Editing a Minibinder Against Ribosomal Protein bS6

The target was the small ribosomal subunit protein bS6 from Candidatus Paceibacterota.

Target sequence: MSLKILPKKEIRAYELTLLLPANLTSDELETARGELRELLKKHQATITEEADWGRKYLAYTIKHTGTRHNEANYLHWIVSTAPKQIAKLEFELHNAPRVIRHLLVVAEPKKNPAPTPTEEKQAV

Starting binder sequence: GPARYRLYDANDNLLAETDDAREFRKAAIIAILNDIEIIIDADEKDASIYLFDEGGTRKFRQR

Co-folded model of the target and the binder:
């Protein structure tokens, strides 16, 4: 009998930024958020922060699934999951019909003490 | 003195400058999502937005 040594489970933080169609109603946007949360749960991904960066004009018209988009809703989530899940998430996000574009990046850990006054510059 | 983080497009237009790493990453992420080629000019050589692991890594120019 041989033992299989399972790879050590490693969790890493990622920044996931998503572009959703600007013409979604508030209810449709919340439905899309729910679908995306379930997708992340399927991949053992924990959302540690959710931010809404709002509706923004795009730098150019993006065509997605036969629809032209001049604006998008930006969602920005901090997500923790095993790195092996990232390729699977990339594939599913690429095929998600409501996701115009997405970007997954490794979240930047604090490396050196940043100047603390960044919080003082974040006025109301 | 110049801000700690500065972001340019390929034509040397200043896209953002800030002392806040999170605001810098936000500006870079927005630019990338809009297909803007970016150049990073930061006091910390390790300030990087590359980077998903395993075939998702992008390298961006630094000054």
């Amino acid at each position: 009998m041989s033992l299989k040594i399972l790879p050590k489970k490693e969790i890493r933080a990622y920044e996931l930024t998503l572009l959703l169609p600007a013409n979604l109603t508030s209810d449709e946007l919340e439905t899309a958020r729910g679908e995306l949360r379930e997708l992340l749960k399927k991949h053992q991904a924990t959302i540690t922060e959710e931010a809404d960066w709002g509706r923004k004009y795009l730098a150019y018209t993006i065509k997605h699934t036969g629809t032209r988009h001049n604006e998008a809703n930006y969602l920005h989530w901090i997500v923790s999951t095993a790195p092996k899940q990232i390729a699977k998430l990339e594939f599913e996000l690429h095929n998600a019909p409501r996701v115009i574009r997405h970007l997954l990046v490794v979240a930047e850990p604090k490396k050196n003490p940043a100047p603390t006054p960044t919080e003082e510059k974040q006025a109301v | 003195g110049p801000a700690r983080y500065r972001l340019y497009d390929a034509n040397d237009n200043l896209l953002a400058e800030t002392d806040d790493a999170r605001e810098f990453r936000k500006a870079a992420i927005i630019a990338i999502l809009n297909d803007i080629e970016i150049i990073i000019d930061a006091d910390e050589k390790d300030a990087s937005i590359y980077l998903f692991d395993e075939g998702g890594t992008r390298k961006f120019r630094q000054r």

All structures and binding outcomes described here were computed by a model, and none was measured.

The starting design served as the current lead, and the first candidate carried the edit Arg22Gly. Arg22, in the binder's first helix, had no steady contact with the target. Predicted binding was unchanged. Gly22 made no steady contact either, although the binder settled in a different position. Glycine tends to destabilize helices, but any such cost did not show here, and the edit was set aside.

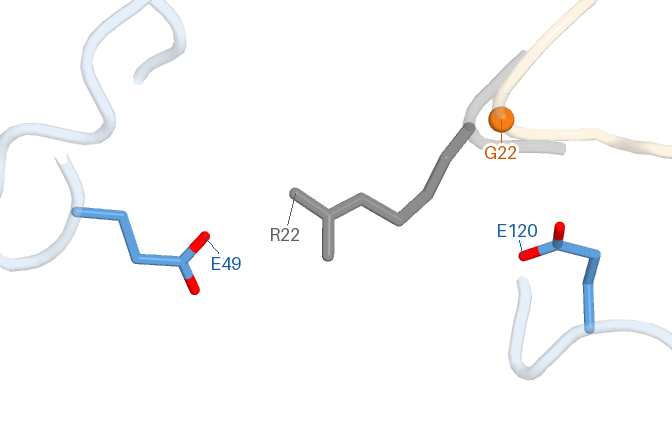
Arg22Gly near target Glu49 and Glu120, with the old side chain in gray, the new one in orange and target residues in blue. The close-ups each come from a single predicted structure, whose polar contacts are dashed; the text counts only contacts that most of the models share.

Asp46Leu replaced an acidic loop residue of the binder that only grazed target Glu108. The modelled interaction was about as strong as that of the current lead. The binder shifted, and Leu46 found no lasting partner. With so little contact to begin with, there was probably little to lose by removing the charge.

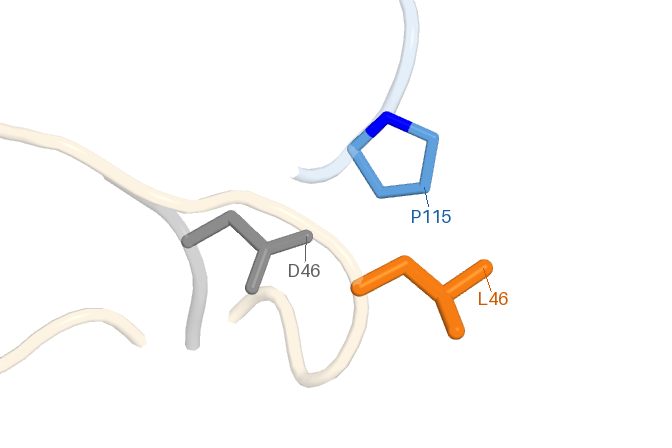
Asp46Leu near target Pro115, with the old binder laid onto the new pose.

Ile29Leu altered a residue of the binder's first helix that lay against Thr17, Trp53 and Leu103 on the target's strands. Predicted affinity stayed about the same. In a shifted pose, Leu29 retained only the contact with Leu103. The two side chains are equal in size and similarly hydrophobic, which may explain why the different branching was tolerated. Ile29 was retained.

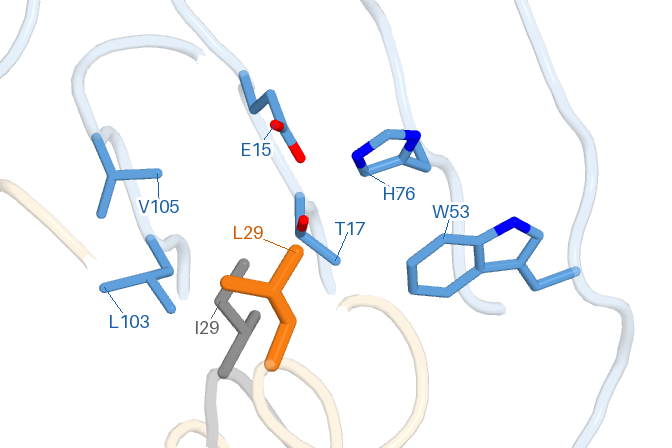
Ile29Leu among target Glu15, Thr17, Trp53, His76, Leu103 and Val105.

The next candidate was Lys26Ala. In the same helix, binder Lys26 rested on target Trp53 and brought its positive charge close to that of target Lys56. By the model, this candidate was no more or less likely to bind. Ala26 still touched Trp53, and the like-charge pairing was gone. Elsewhere, binder Phe52 gained contact with target Ala87 and a backbone hydrogen bond with target Leu104. These apparent gains brought no net benefit, and the current lead stood.

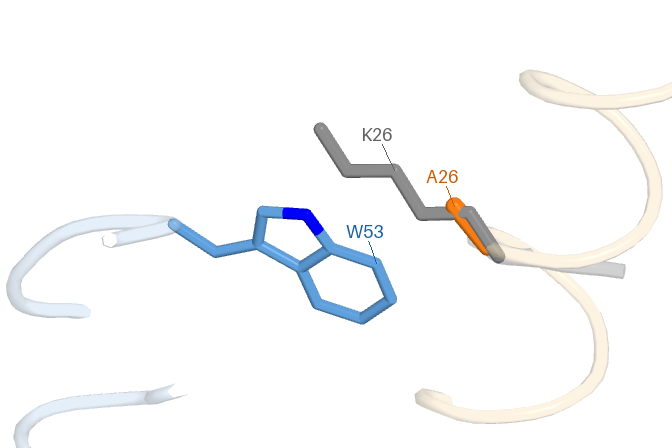
Lys26Ala beside target Trp53.

Asp19Asn exchanged an acid for its neutral amide in a binder loop, where Asp19 formed a salt bridge with target Lys121. The edit left predicted binding unchanged. Asn19 had no steady partner, while binder Phe52 again picked up target Ala87 and Leu104. Lys121 lies near the end of the target chain, and a salt bridge to such a potentially mobile segment may be worth little.

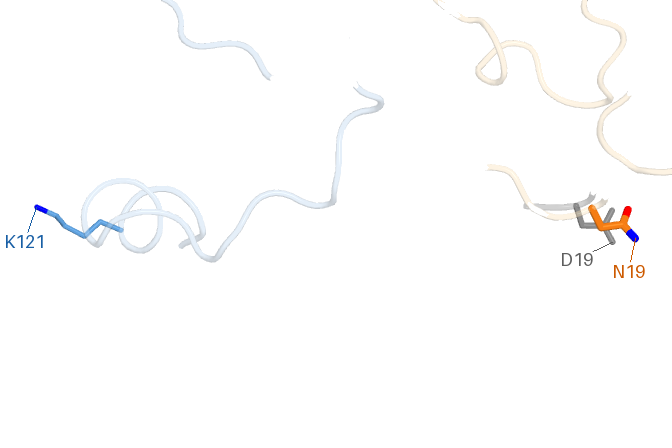
Asp19Asn near target Lys121.

Lys26Ser returned to the binder lysine that touched target Trp53 and sat near target Lys56. The modelled interaction became neither stronger nor weaker. Ser26 kept the contact with Trp53, as alanine had. Taken together, the two edits suggested that this position needed neither length nor charge, and that the nearby like charge was no great burden.

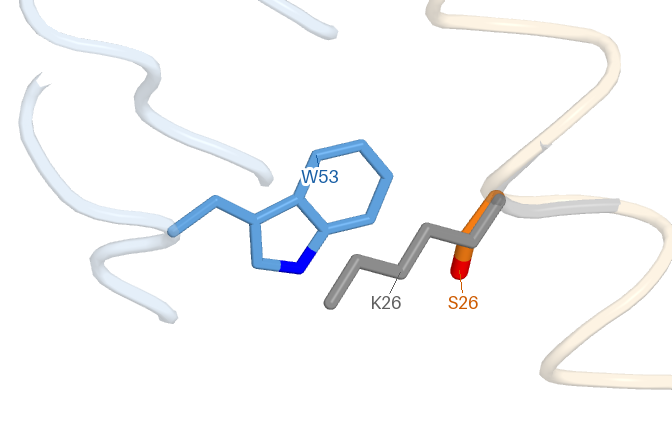
Lys26Ser beside target Trp53, with the old binder laid onto the new pose.

Arg4Met changed a loop residue near the start of the binder that just brushed target Ala114. Predicted affinity was essentially level with the current lead. The pose moved, and Met4 made no steady contact. The position was probably too peripheral for the choice between a charged and a hydrophobic side chain to matter.

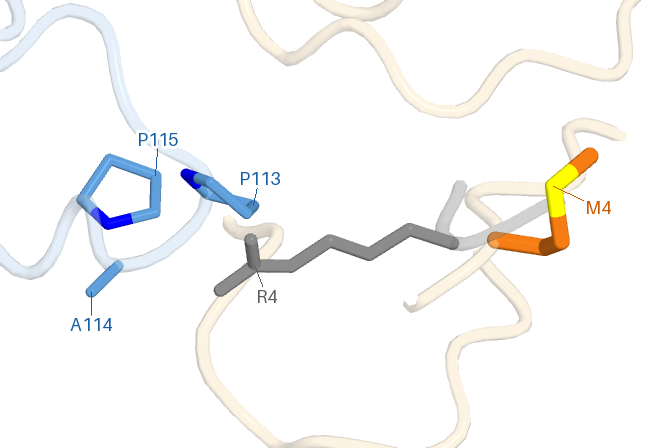
Arg4Met near target Pro113, Ala114 and Pro115.

Asp46Tyr put an aromatic ring in place of the binder aspartate that had only a glancing contact with target Glu108. The model rated this candidate about as likely to bind as the current lead. Tyr46 did not settle against the target, so its larger surface apparently went unused.

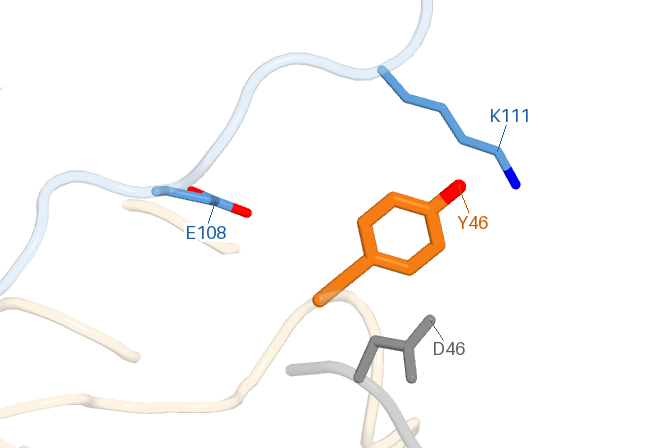
Asp46Tyr near target Glu108 and Lys111, with the old binder laid onto the new pose.

Leu33Glu introduced an acid late in the binder's first helix. Leu33 nestled among target Thr17, Leu19, Tyr74, Arg101, His102 and Leu103, and its backbone formed a hydrogen bond with Arg101. Predicted binding was sharply reduced. The model could no longer place the binder with confidence, so no new contacts could be assigned. The likely cause was the loss of hydrophobic packing, together with the cost of taking a carboxylate out of water, which the nearby Arg101 apparently could not repay. The edit was rejected.

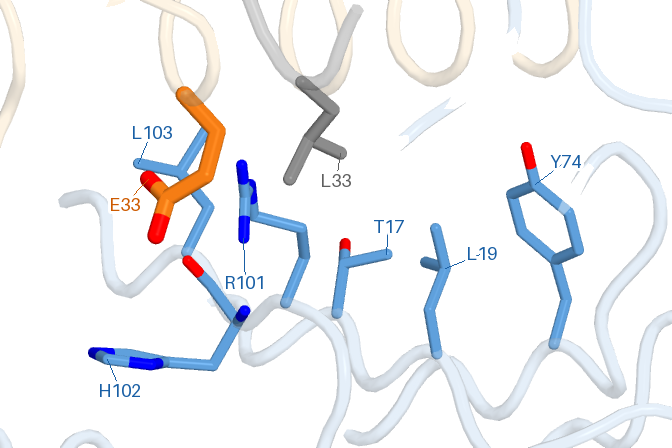
Leu33Glu with target Thr17, Leu19, Tyr74, Arg101, His102 and Leu103.

Asp46Trp placed the largest aromatic side chain at the binder loop position that skimmed target Glu108. There was no appreciable change in predicted affinity. Like leucine and tyrosine before it, Trp46 had no steady target contact. The starting design, with Asp46, remained the current lead.

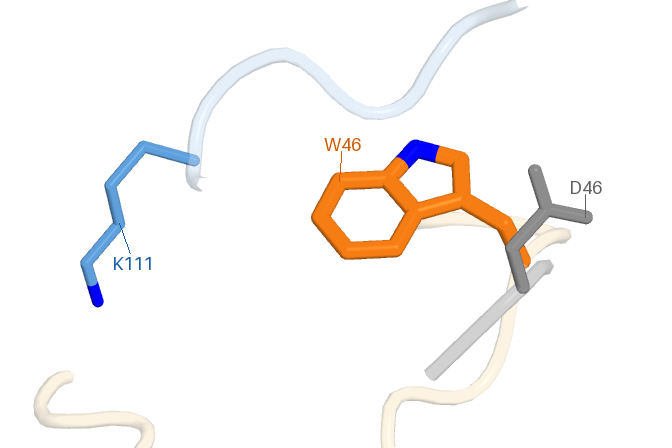
Asp46Trp near target Lys111.

Ala21Tyr enlarged a residue in the binder's first helix that had no steady contact with the target. The modelled interaction got stronger. The binder adopted a shifted pose in which Tyr21 lay against Glu108, Lys111 and Asn112, in the loop following the target's last strand. Binder Glu44 now formed a salt bridge with Lys111, the backbone of binder Asp46 hydrogen-bonded to that same lysine, and binder Phe52 made a backbone hydrogen bond with target Leu104.

A tyrosine ring can reach much farther than alanine and offers a flat surface for the aliphatic parts of glutamate and lysine. It probably helped hold the target loop where the binder's acidic residues could engage it. The Phe52 hydrogen bond was unlikely to be the whole explanation, since it had appeared earlier without benefit. This candidate became the current lead.

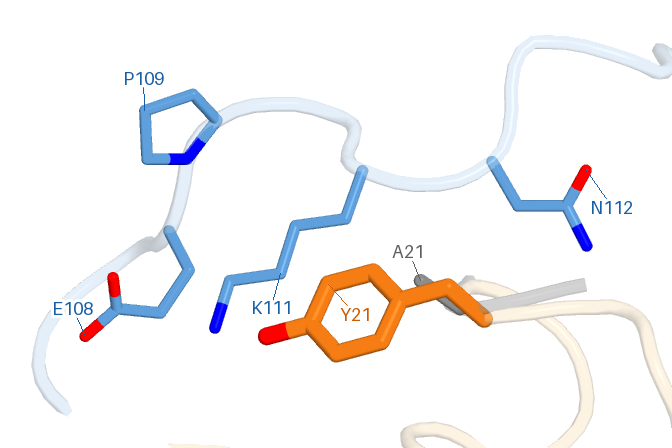
Ala21Tyr with target Glu108, Pro109, Lys111 and Asn112.

Ile32His was made on the new lead, at a position in the binder's first helix that touched target Leu103. Predicted affinity was higher. His32 also rested on Leu103, while binder Phe52 gained contact with target Val106 and binder Leu33 lost contact with target Tyr74. A more polar ring might suit a partly exposed site, but these small rearrangements did not clearly explain the gain. The edit was carried forward, making Ala21Tyr + Ile32His the current lead.

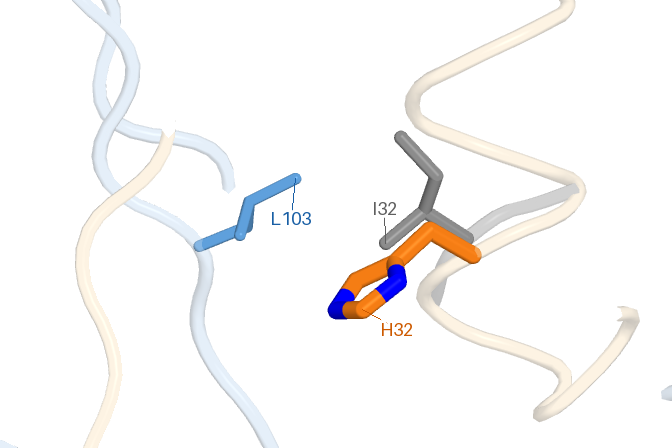
Ile32His beside target Leu103.

Asp46Leu was then applied to this background. Binder Asp46 now lay against target Lys111, forming a salt bridge through its side chain and a hydrogen bond through its backbone. The candidate was far less likely to bind, by the model. Leu46 had no steady target contact. Binder Tyr21 also lost Lys111, and binder Leu33 and Tyr50 lost their packing against target Arg101 and Val106, respectively. New contacts from Tyr21 to target Glu108 and from binder Arg25 to target Glu15 did not compensate.

The same edit had been neutral in the starting design, where Asp46 was scarcely engaged. Once the aspartate was paired with Lys111, its charge seems to have become important for holding the target loop. A position's tolerance can thus change as the interface around it changes, and Asp46 was kept.

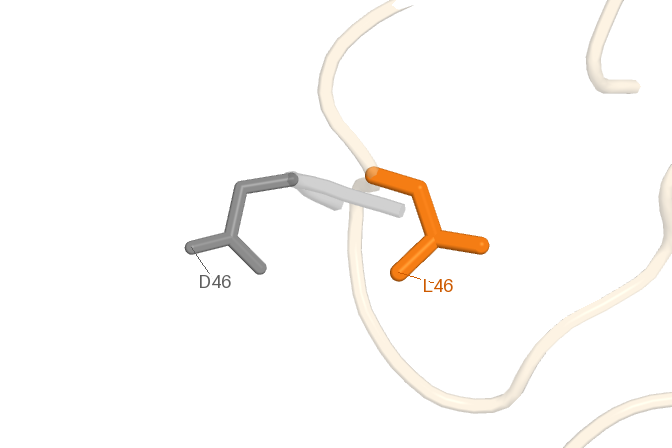
Asp46Leu with the old binder laid onto the new pose and no target residue close enough to be drawn.

Phe52Trp enlarged an aromatic residue in the binder's fourth strand. Phe52 contacted target Tyr14, Ile86, Glu90, Leu104 and Val106, and shared a backbone hydrogen bond with Leu104. Predicted binding was about the same. Trp52 preserved that bond and the packing on Ile86, Glu90 and Leu104, but traded Tyr14 and Val106 for Ala87. The site between the target's helix and strands appeared to accept either ring, and phenylalanine stayed.

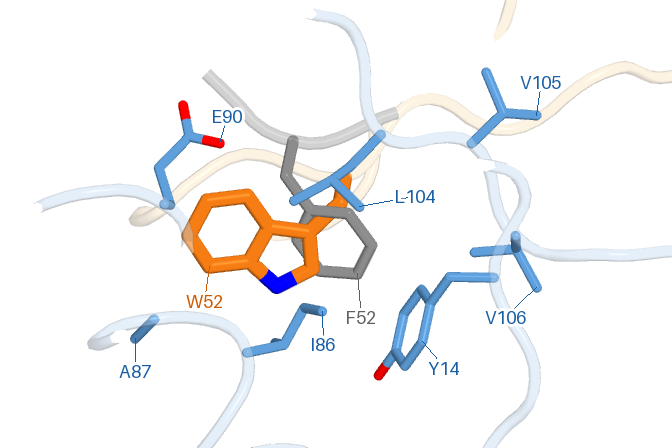
Phe52Trp among target Tyr14, Ile86, Ala87, Glu90, Leu104, Val105 and Val106.

Arg25His shortened a basic residue in the binder's first helix. Arg25 formed a salt bridge with target Glu15, hydrogen-bonded to the backbone of target Val106 and lay against target Glu108. The modelled interaction got weaker. His25 managed only a hydrogen bond to Glu15. In addition, binder Asp46 lost its salt bridge with target Lys111, and binder Phe52 lost contact with target Glu90. Histidine is mostly uncharged at neutral pH and probably lacked both the charge and the reach to stand in for arginine. The current lead was retained.

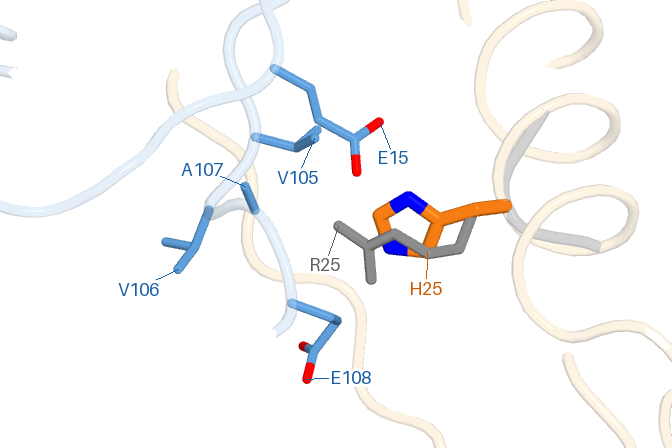
Arg25His with target Glu15, Val105, Val106, Ala107 and Glu108.

Asn34Ala removed an amide at the end of the binder's first helix. Asn34 lay against target Ala59 and hydrogen-bonded both to its backbone and to target Tyr74. Predicted affinity was much lower. Ala34 touched target Leu58 and made a backbone hydrogen bond with Ala59, but it had no side-chain group to bond with Tyr74. Binder Asp35 lost its hydrogen bond to target Tyr60, and binder Tyr21 lost contact with target Lys111. Binder Ile30, His32 and Leu33 made new contacts with target Tyr74 or Arg101, which did not offset the losses. The amide probably fixed this end of the helix against the target's loop, and the edit was discarded.

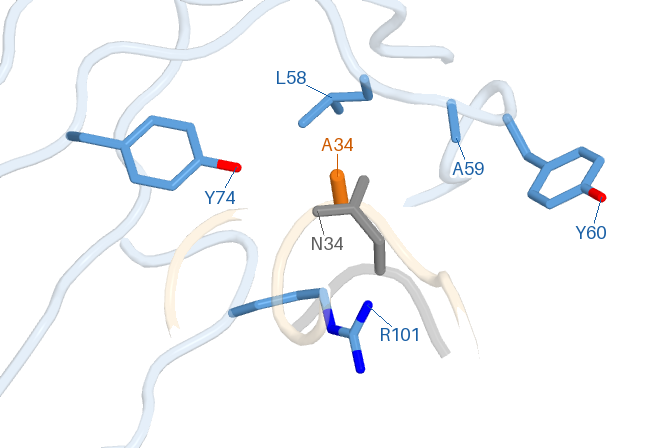
Asn34Ala with target Leu58, Ala59, Tyr60, Tyr74 and Arg101.

The best design overall was Ala21Tyr + Ile32His. Its predicted binding was greatly improved over the starting design, and its interface was modelled with confidence.

Final binder sequence: GPARYRLYDANDNLLAETDDYREFRKAAIIAHLNDIEIIIDADEKDASIYLFDEGGTRKFRQR

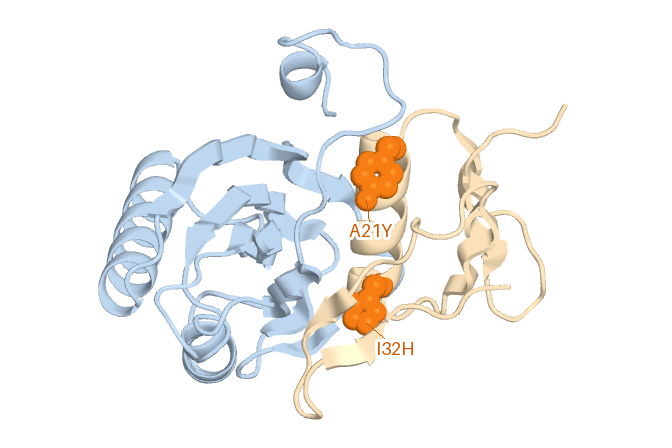
The final complex, with the target in pale blue, the binder in pale orange and the side chains that differ from the start as orange spheres.

For this target, the predictions favor a binder helix laid across the strands, with a hydrophobic residue such as leucine at binder position 33 filling the site around target Thr17, Leu19 and Leu103. Beside it, they favor asparagine at position 34 for hydrogen bonds to target Ala59 and Tyr74, and histidine over isoleucine at position 32. Position 25 is better served by a long, positive arginine that reaches target Glu15 and the Val106 backbone. A tyrosine at binder position 21 and an aspartate at position 46 together engage the target loop around Lys111. Binder position 52 pairs its backbone with target Leu104 and accepts phenylalanine or tryptophan, while position 29 accepted isoleucine or leucine.

The predictions argue against an acid at binder position 33, alanine at 34, histidine at 25, and a hydrophobic replacement for Asp46 once it pairs with target Lys111. The edits tried at binder positions 4, 19, 22 and 26 made little predicted difference in the starting design, though that tolerance may not hold in a different pose.